# Designing a minibinder against a Rieske domain-containing protein

The target is a Rieske domain-containing protein from Deuterostomia.

Target sequence: MEASAQDPTSASSASSEWVAIATEVELQEIGRKTALVSNRKITVFYRDRRFYAMDFHCYHAGGPLDVGNIEDINGISCIVCPWHKYKISLETGEGFYQSIDLKNPRRAPCWKSKGIKQRTHSVEVREGMVYVRLSTSDTKYESDYYYSKDYQQRMNFVKGVP

Starting binder sequence: MSRQVRRFLRQYRKFLRALEKLKRDGKPTEEEIERVYNKYQYPLANHLPEDELRKIIKEVLGR

The predicted pose of the binder on its target:
């Protein structure tokens, strides 16, 4: 597969603006909303009087985070992907897993971090409206793959869309 | 030991046996290795991260 020859600076500059998502009241009532922001599908979550925004596709296999459950794990609010139950910090995009000691599996499993895996985005509330601004960080996160041309072409092929 | 851990260990043993079979058959191709990885990465996902799976594969196959 040929590598993309697209100009990445054009896409990056378009992602720097604040975009209105929904009223504060609507999001507090529903708890979450998935939206396109500059052609990037993201989800806004409401938990414990805070709003969070992150990539819609789970970093692991692209699963739909907006239908996952929110759980507290070691005092950290996480979205749990419905496909493989990956735990992702709402605040940071950090991935957690429950490590099993393979040499002593009767020991209690413990939570460990994989580092930041899911790109999160900025959220602000202004005059009763929730706004999102896409991250412009040059750091690559694993969730970015699901917005690449390679992934999009693969999904079109699987669905039979040319 | 919990039911979740027993299920994980069952899948982990199957994964190791699949790797040992590749080793016995000799010179596994990258496609064959990737097929075993993809078959087991999801059943093992909640307790064994992807980079640890890759390390185990390298260790068993001597790579």
């Amino acid at each position: 597969m040929e590598a993309s020859a697209q100009d990445p600076t054009s896409a990056s500059s378009a992602s720097s603006e604040w975009v209105a998502i929904a009223t504060e009241v609507e999001l507090q009532e529903i708890g979450r909303k998935t939206a396109l922001v500059s052609n990037r599908k993201i989800t806004v979550f409401y938990r414990d009087r805070r709003f969070y925004a992150m990539d819609f596709h789970c970093y692991h296999a692209g699963g739909p985070l907006d239908v996952g459950n929110i759980e507290d794990i070691n005092g950290i609010s996480c979205i749990v992907c419905p496909w493989h139950k990956y735990k992702i910090s709402l605040e940071t995009g950090e991935g957690f897993y429950q490590s099993i000691d393979l040499k002593n599996p009767r020991r209690a499993p413990c939570w460990k971090s994989k580092g930041i895996k899911q790109r999160t985005h900025s959220v602000e509330v202004r005059e009763g409206m929730v706004y999102v601004r896409l991250s412009t960080s040059d750091t690559k996160y694993e969730s970015d793959y699901y917005y690449s041309k390679d992934y999009q072409q693969r999904m079109n092929f699987v669905k039979g869309v040319p | 030991m919990s039911r979740q851990v027993r299920r994980f260990l069952r899948q982990y043993r199957k994964f190791l046996r699949a790797l040992e079979k590749l080793k016995r058959d000799g010179k596994p191709t990258e496609e064959e290795i990737e097929r075993v990885y993809n078959k087991y990465q999801y059943p093992l996902a909640n307790h064994l991260p992807e980079d640890e799976l890759r390390k185990i594969i390298k260790e068993v196959l001597g790579r």

Every structure here is a computer model, and every binding outcome is a prediction drawn from those models, not a measurement.

## The binder's N-terminus and central face

The first mutant, p.Met1Leu, is predicted to bind about as well as the reference, meaning the best design so far, here the starting binder. Met1, ahead of helix 1, only grazes target Pro105 and Arg106, while leucine rests against both. The closer contact brings no evident benefit, and the substitution is set aside.

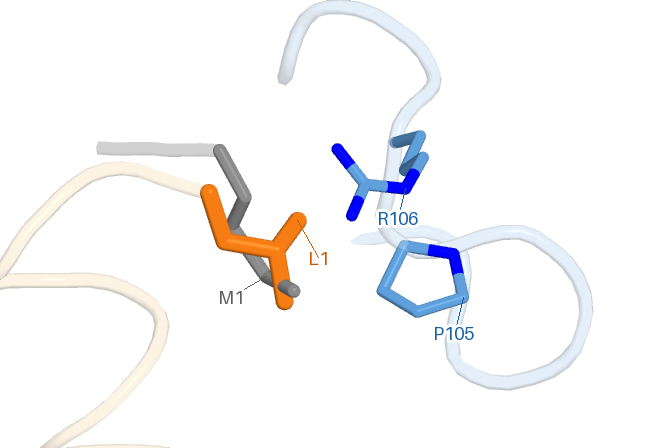
p.Met1Leu beside target Pro105 and Arg106, with the old side chain gray, the new one orange and target residues blue. These views use one predicted model apiece and draw its polar contacts as dashes; a bond that most other predictions lack is treated as absent in the text.

The p.Tyr42Ile/p.His47Asn/p.Pro49Lys/p.Glu50His mutant is expected to lose a great deal of affinity. In the reference, binder Tyr42 lies against target His60, Ala61 and His84, and binder His47 touches target Ile100 and hydrogen-bonds to the Gln98 backbone. Binder Pro49 meets target Tyr97 and Lys114, while binder Glu50 hydrogen-bonds to target Tyr86 and forms a salt bridge with Lys114. The mutant cannot be placed reliably on the target, and no single substitution can be blamed.

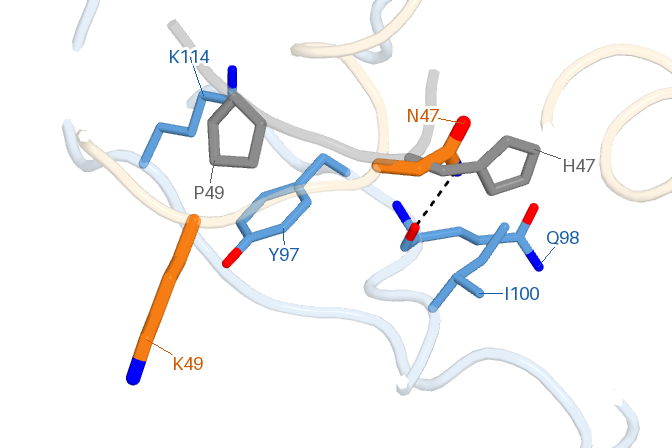
p.His47Asn and p.Pro49Lys with target Tyr97, Gln98, Ile100 and Lys114.

For p.Gln41Glu/p.Asn46Phe/p.Leu48Glu/p.Glu50Asp, the computed verdict is strongly destabilizing for binding, again without a trustworthy model of the complex. On helix 2 of the reference, Gln41 hydrogen-bonds to target His60, and Asn46 to the backbone of target His84. Phenylalanine has no polar group for that job. The mutant also puts a charge at loop position 48, near target Tyr97 and Leu102, and shortens the acid at 50. Any of these could contribute.

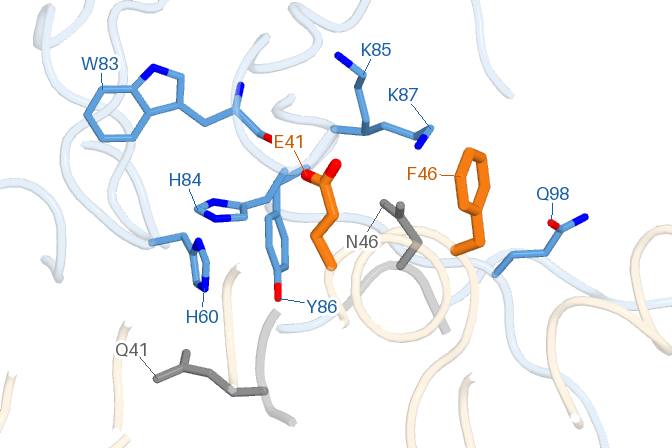
p.Asn46Phe and p.Gln41Glu with target residues including His60, His84, Tyr86 and Gln98.

## The target's Ile100 loop and the His84 region

Compared with the reference, p.Leu9Tyr is predicted to enhance affinity. Leu9, on binder helix 1, reaches only target Pro105, whereas tyrosine also covers Ile100 and Leu102. Its broad ring plausibly buries more of this nonpolar loop. Elsewhere, binder His47 gains a backbone hydrogen bond to target Ile100, and binder Ala45 gains one to target Lys114, although the salt bridge from binder Glu50 disappears. This mutant becomes the reference.

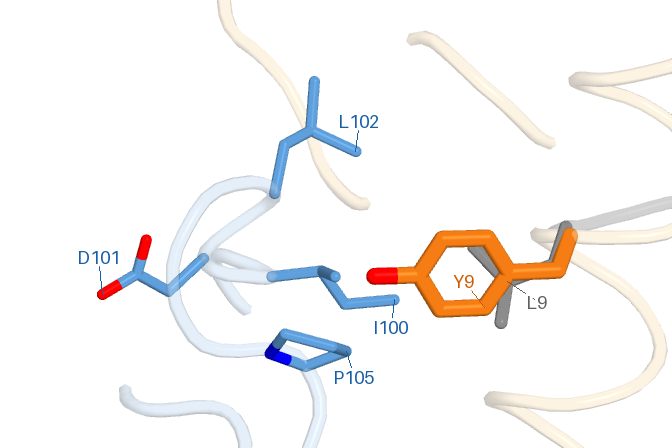
p.Leu9Tyr with target Ile100, Asp101, Leu102 and Pro105.

With p.Asn46Met, modelled binding is a step down from the reference. Binder Asn46 touches target Tyr86, hydrogen-bonds to the His84 backbone and pairs its own backbone with that of target Gln98. Methionine gives these up and leans on target Lys85 instead. The site seems to need a polar group that a thioether cannot replace.

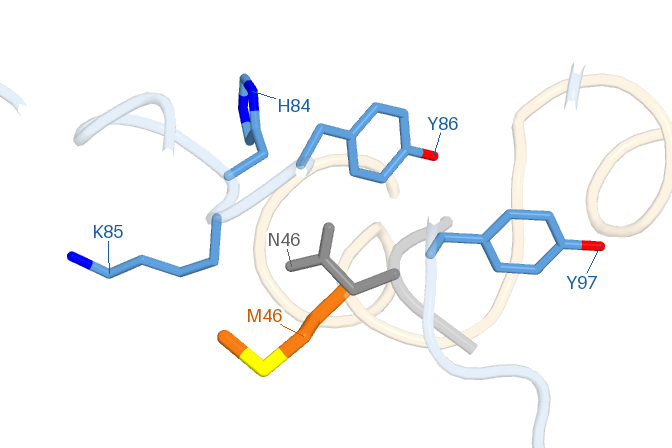
p.Asn46Met with target His84, Lys85, Tyr86 and Tyr97.

The p.Val5Thr/p.Asn46Gln/p.Pro49Leu mutant is expected to bind far more weakly. Binder Val5 sits against target Pro109, but the more polar threonine only brushes target Ile100. Gln46 makes faint contact with target Tyr86, Tyr97 and Gln98, without the asparagine's hydrogen bonds, and binder Gln41 lets go of target His60. Leu49 adds contact with target Lys114 while keeping Tyr97. The lost bonds may explain the decline, but the substitutions' separate effects are unknown.

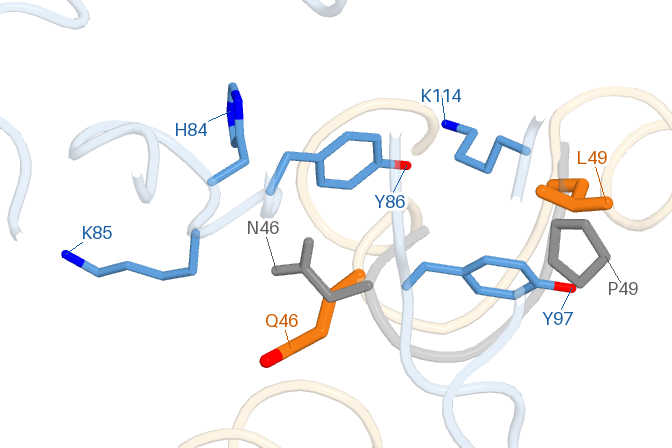
p.Asn46Gln and p.Pro49Leu with target His84, Lys85, Tyr86, Tyr97 and Lys114.

The prediction for p.Tyr42Leu/p.Asn46Glu/p.Leu48Phe/p.Pro49Glu is severe destabilization of binding. The mutant removes the ring that meets target His84 and Lys85, enlarges the residue next to target Leu102, and introduces acids at the position bonded to target His84 and the one beside Tyr97. No dependable binding arrangement emerges, so the cause stays unresolved.

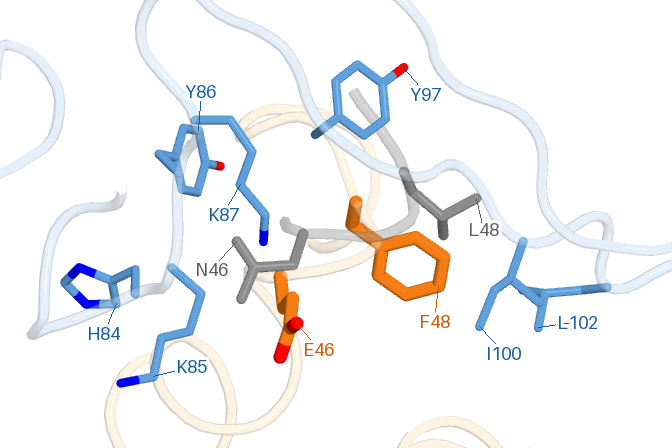
p.Asn46Glu and p.Leu48Phe with target residues including His84, Tyr86, Tyr97 and Leu102.

Relative to the reference, p.Tyr42Gly is predicted to reduce affinity. The binder's ring lies against target His84 and Lys85, whereas glycine is only marginally in contact with target His60, His84 and Tyr86. Helix 1 is affected too: Val5 trades target Pro109 for Ile100, and Tyr9 loses target Leu102. With these neighbours, removing the ring appears to unsettle the wider interface.

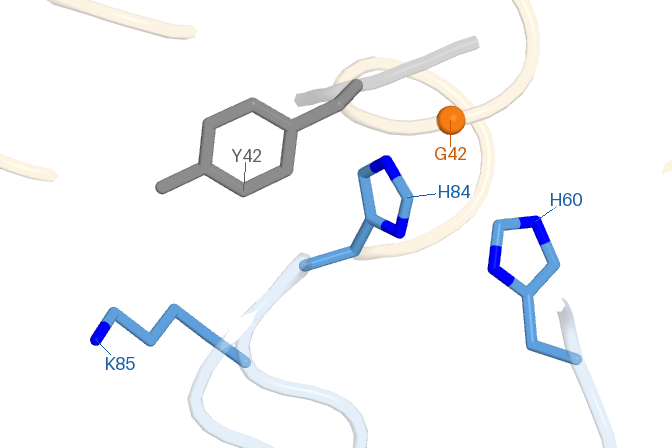
p.Tyr42Gly with target His60, His84 and Lys85.

## Along the binder's helix 1

For p.Glu20Arg, modelled binding is essentially unchanged. Neither residue at this helix 1 position keeps contact with the target, which probably explains why a charge reversal is tolerated. Binder Glu50 no longer sits near the like-charged target Glu142, but no advantage follows, and the reference stays.

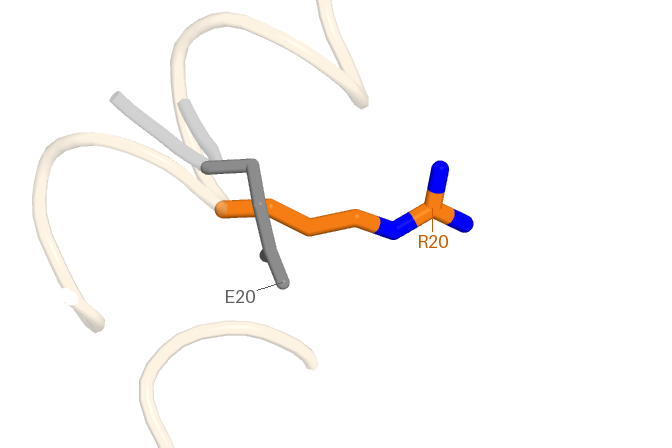
p.Glu20Arg, with no target residue close enough to draw.

The p.Tyr9Lys/p.Gln41Leu/p.Ile56Thr mutant is expected to lose much of its affinity. It puts a charge where tyrosine covers the target's nonpolar loop, removes the amide that bonds to target His60, and makes a helix 3 residue on the fringe of target Leu102 more polar. Each is a plausible liability, but the model is too uncertain to show the new contacts.

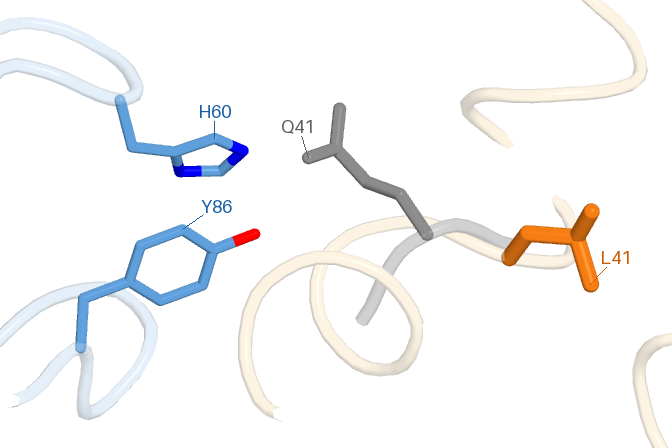
p.Gln41Leu, laid onto the earlier design's pose, with target His60 and Tyr86.

The computed verdict on p.Tyr9His is destabilizing for binding. Tyrosine spans target Ile100, Leu102 and Pro105, while histidine just skims Ile100. Binder Val5 also loses target Pro109. Being aromatic is apparently not enough, as the smaller, more polar ring covers little of this loop.

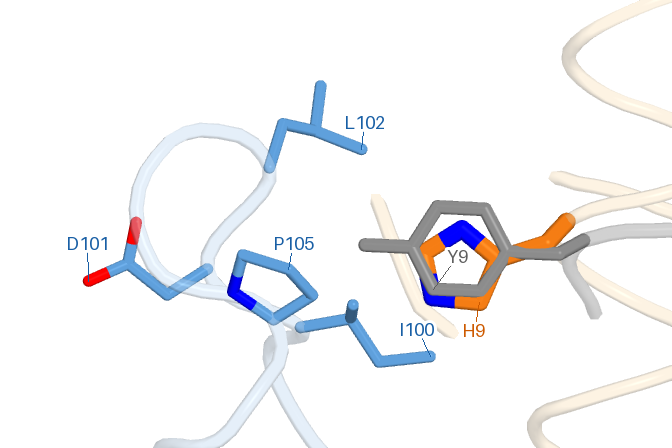
p.Tyr9His with target Ile100, Asp101, Leu102 and Pro105.

Set against the reference, p.Val5Trp is predicted to reduce affinity sharply. Valine fits against target Pro109, but with tryptophan the binder finds no credible position. The likely reason is that the indole is too bulky here, even though a large ring suits position 9, one helical turn away.

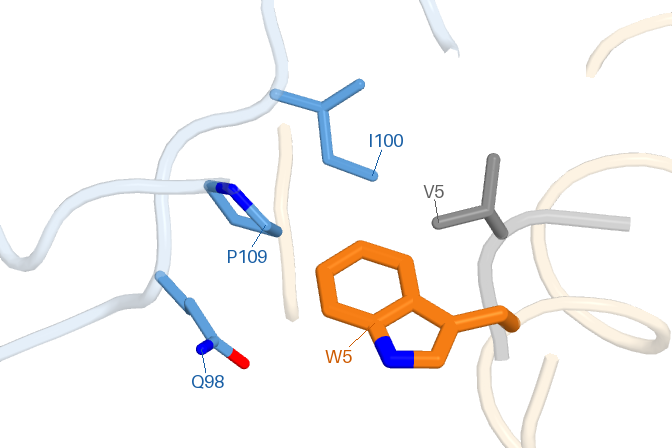
p.Val5Trp with target Gln98, Ile100 and Pro109.

With p.Tyr9Val, predicted binding falls below the reference. Valine makes no lasting target contact, and the backbone hydrogen bonds from binder Ala45 to target Lys114 and from binder His47 to target Ile100 vanish. Taken with leucine and histidine, this suggests that position 9 needs both reach and a broad nonpolar surface.

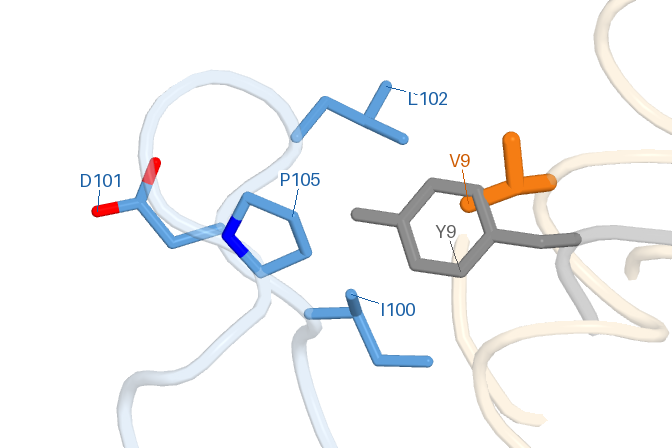
p.Tyr9Val with target Ile100, Asp101, Leu102 and Pro105.

## The binder's helix 2 and its surroundings

The p.Gln4Val/p.Ala45Gly/p.Asn46Gln mutant is expected to gain affinity. Val4 gives up the glutamine's hydrogen bond to target Gln98, and Gly45 loses alanine's contact with target Tyr86 and its backbone bond to Lys114. Gln46, however, keeps the bonds to the target His84 and Gln98 backbones, meets target Lys85 and adds a hydrogen bond to Lys87.

Glutamine makes no such bonds in the earlier mutant with Thr5 and Leu49, so its fit seems to depend on context. Glycine next door may give it room, though nothing isolates that effect. All three substitutions enter the reference.

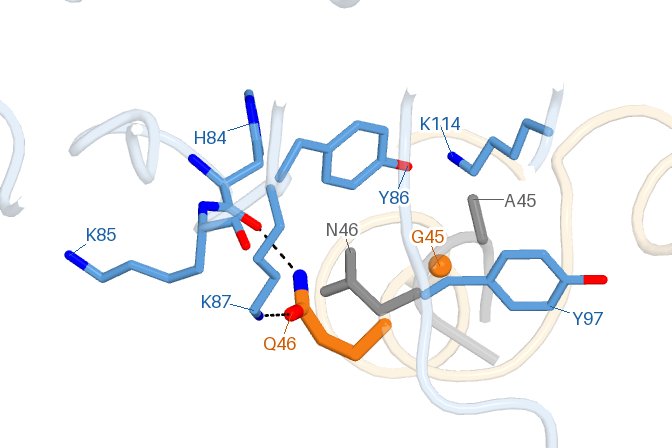
p.Asn46Gln and p.Ala45Gly with target residues including His84, Lys85, Tyr86, Lys87 and Lys114.

The computed effect of p.Val60Ala is neutral for binding. This helix 3 position stays clear of the target with either side chain, so trimming it probably matters little. Binder Glu50 picks up contact with target His60 without apparent gain, and the substitution is dropped.

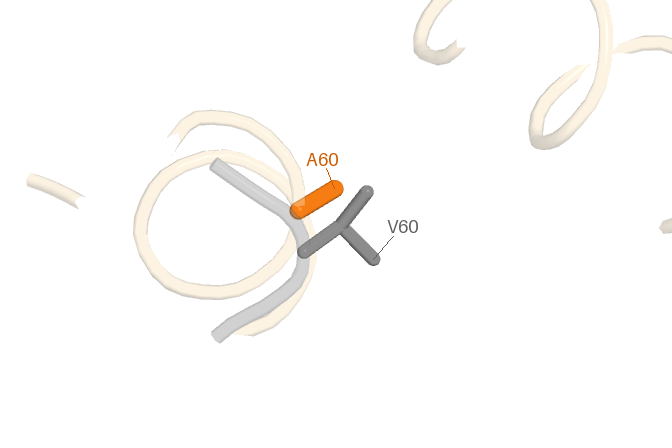
p.Val60Ala, with no target residue near enough to show.

Compared with the reference, p.Met1Leu/p.Tyr42Gly/p.Pro43Tyr/p.Pro49Leu is predicted to enhance affinity. Leu1 lightly touches target Pro105 and Arg106, Gly42 gives up the ring's contact with target His84 and Lys85, and position 43 remains out of contact. Leu49 reaches target Lys114 as well as Tyr97. Binder Gly45 now makes backbone hydrogen bonds to target Tyr86 and Lys114, while binder Gln46 settles against Tyr86 and loses its bond to target Lys87.

On the earlier reference, p.Tyr42Gly alone lowers predicted affinity, so its surroundings seem to matter. Replacing two prolines may let the backbone adjust, but the credit belongs to the set, which is carried forward whole.

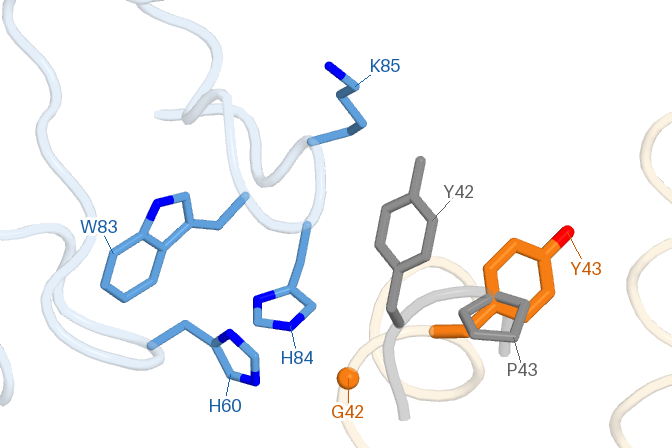
p.Tyr42Gly and p.Pro43Tyr with target His60, Trp83, His84 and Lys85.

With p.Ser2Val/p.Phe8Thr/p.Tyr9Phe/p.His47Asn, modelled binding drops far below the reference, and the binder's placement becomes uncertain. Ser2 has no lasting target contact, but binder Phe8, Tyr9 and His47 all press against target Ile100, and Phe8 and Tyr9 also meet Leu102. Shrinking residues 8 and 47 plausibly uncovers that patch. This mutant cannot tell us whether Tyr9 needs its hydroxyl.

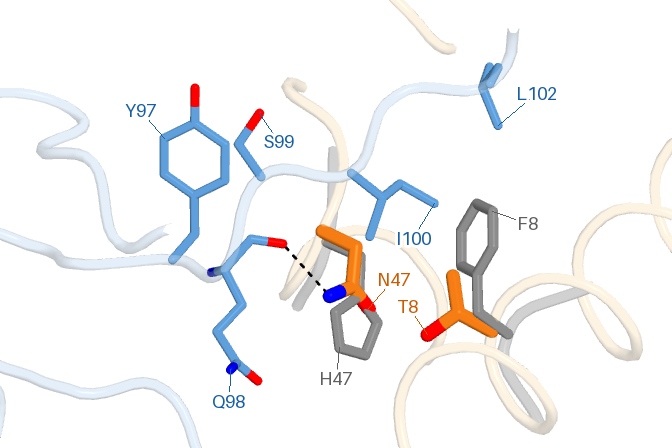
p.His47Asn and p.Phe8Thr with target Tyr97, Gln98, Ser99, Ile100 and Leu102.

The p.Gln46Glu mutant is expected to lose affinity. Glutamate keeps the backbone pairing with target Gln98 and touches target His84 and Lys85, but loses the Tyr86 contact and the hydrogen bond to the His84 backbone. The side chains are nearly the same shape, yet only the amide can donate a hydrogen bond, which likely accounts for the difference. Gln46 stays.

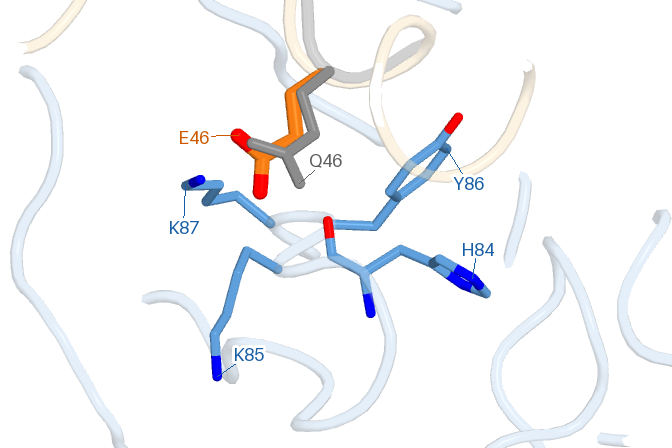
p.Gln46Glu with target His84, Lys85, Tyr86 and Lys87.

## What the target asks of a binder

The best design carries p.Met1Leu/p.Gln4Val/p.Leu9Tyr/p.Tyr42Gly/p.Pro43Tyr/p.Ala45Gly/p.Asn46Gln/p.Pro49Leu. It is predicted to bind far better than the starting binder, with a confidently modelled interface.

Final binder sequence: LSRVVRRFYRQYRKFLRALEKLKRDGKPTEEEIERVYNKYQGYLGQHLLEDELRKIIKEVLGR

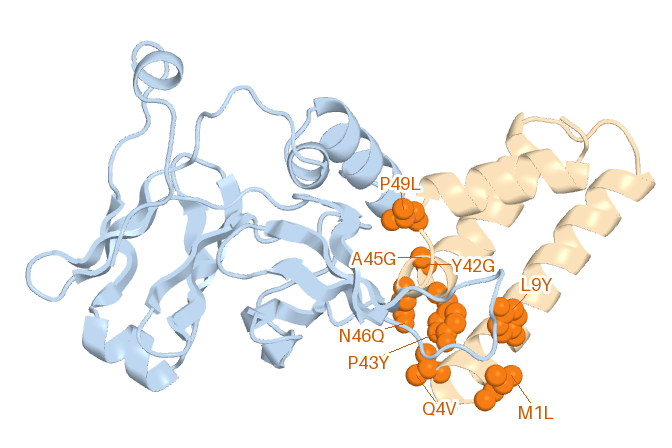
The whole final complex, with the target pale blue, the binder pale orange and side chains that differ from the start as orange spheres.

The predictions favor broad nonpolar cover for target Ile100, Leu102 and Pro105, supplied by binder Phe8, Tyr9, Tyr12, His47 and Leu48. At binder position 9, tyrosine does better than leucine, histidine or valine. Position 5, against target Pro109, suits compact valine over bulky tryptophan.

Along helix 2, the predictions favor hydrogen bonding, much of it involving backbone. Binder position 46 wants a neutral amide directed at the target His84 backbone, rather than methionine or glutamate. Binder Gln41 bonds to target His60, Gly45 to target Tyr86 and Lys114, and His47 to target Gln98 and Ile100. Just beyond the helix, Leu49 covers target Tyr97 and Lys114.

Glycine at binder positions 42 and 45, glutamine at 46 and leucine at 49 are favored only as parts of combinations and should not be assumed to help alone. The substitutions at binder positions 20 and 60, away from the target, offer no predicted gain. The models argue most consistently against stripping cover from the target's nonpolar loop or removing the hydrogen-bond donor that meets target His84.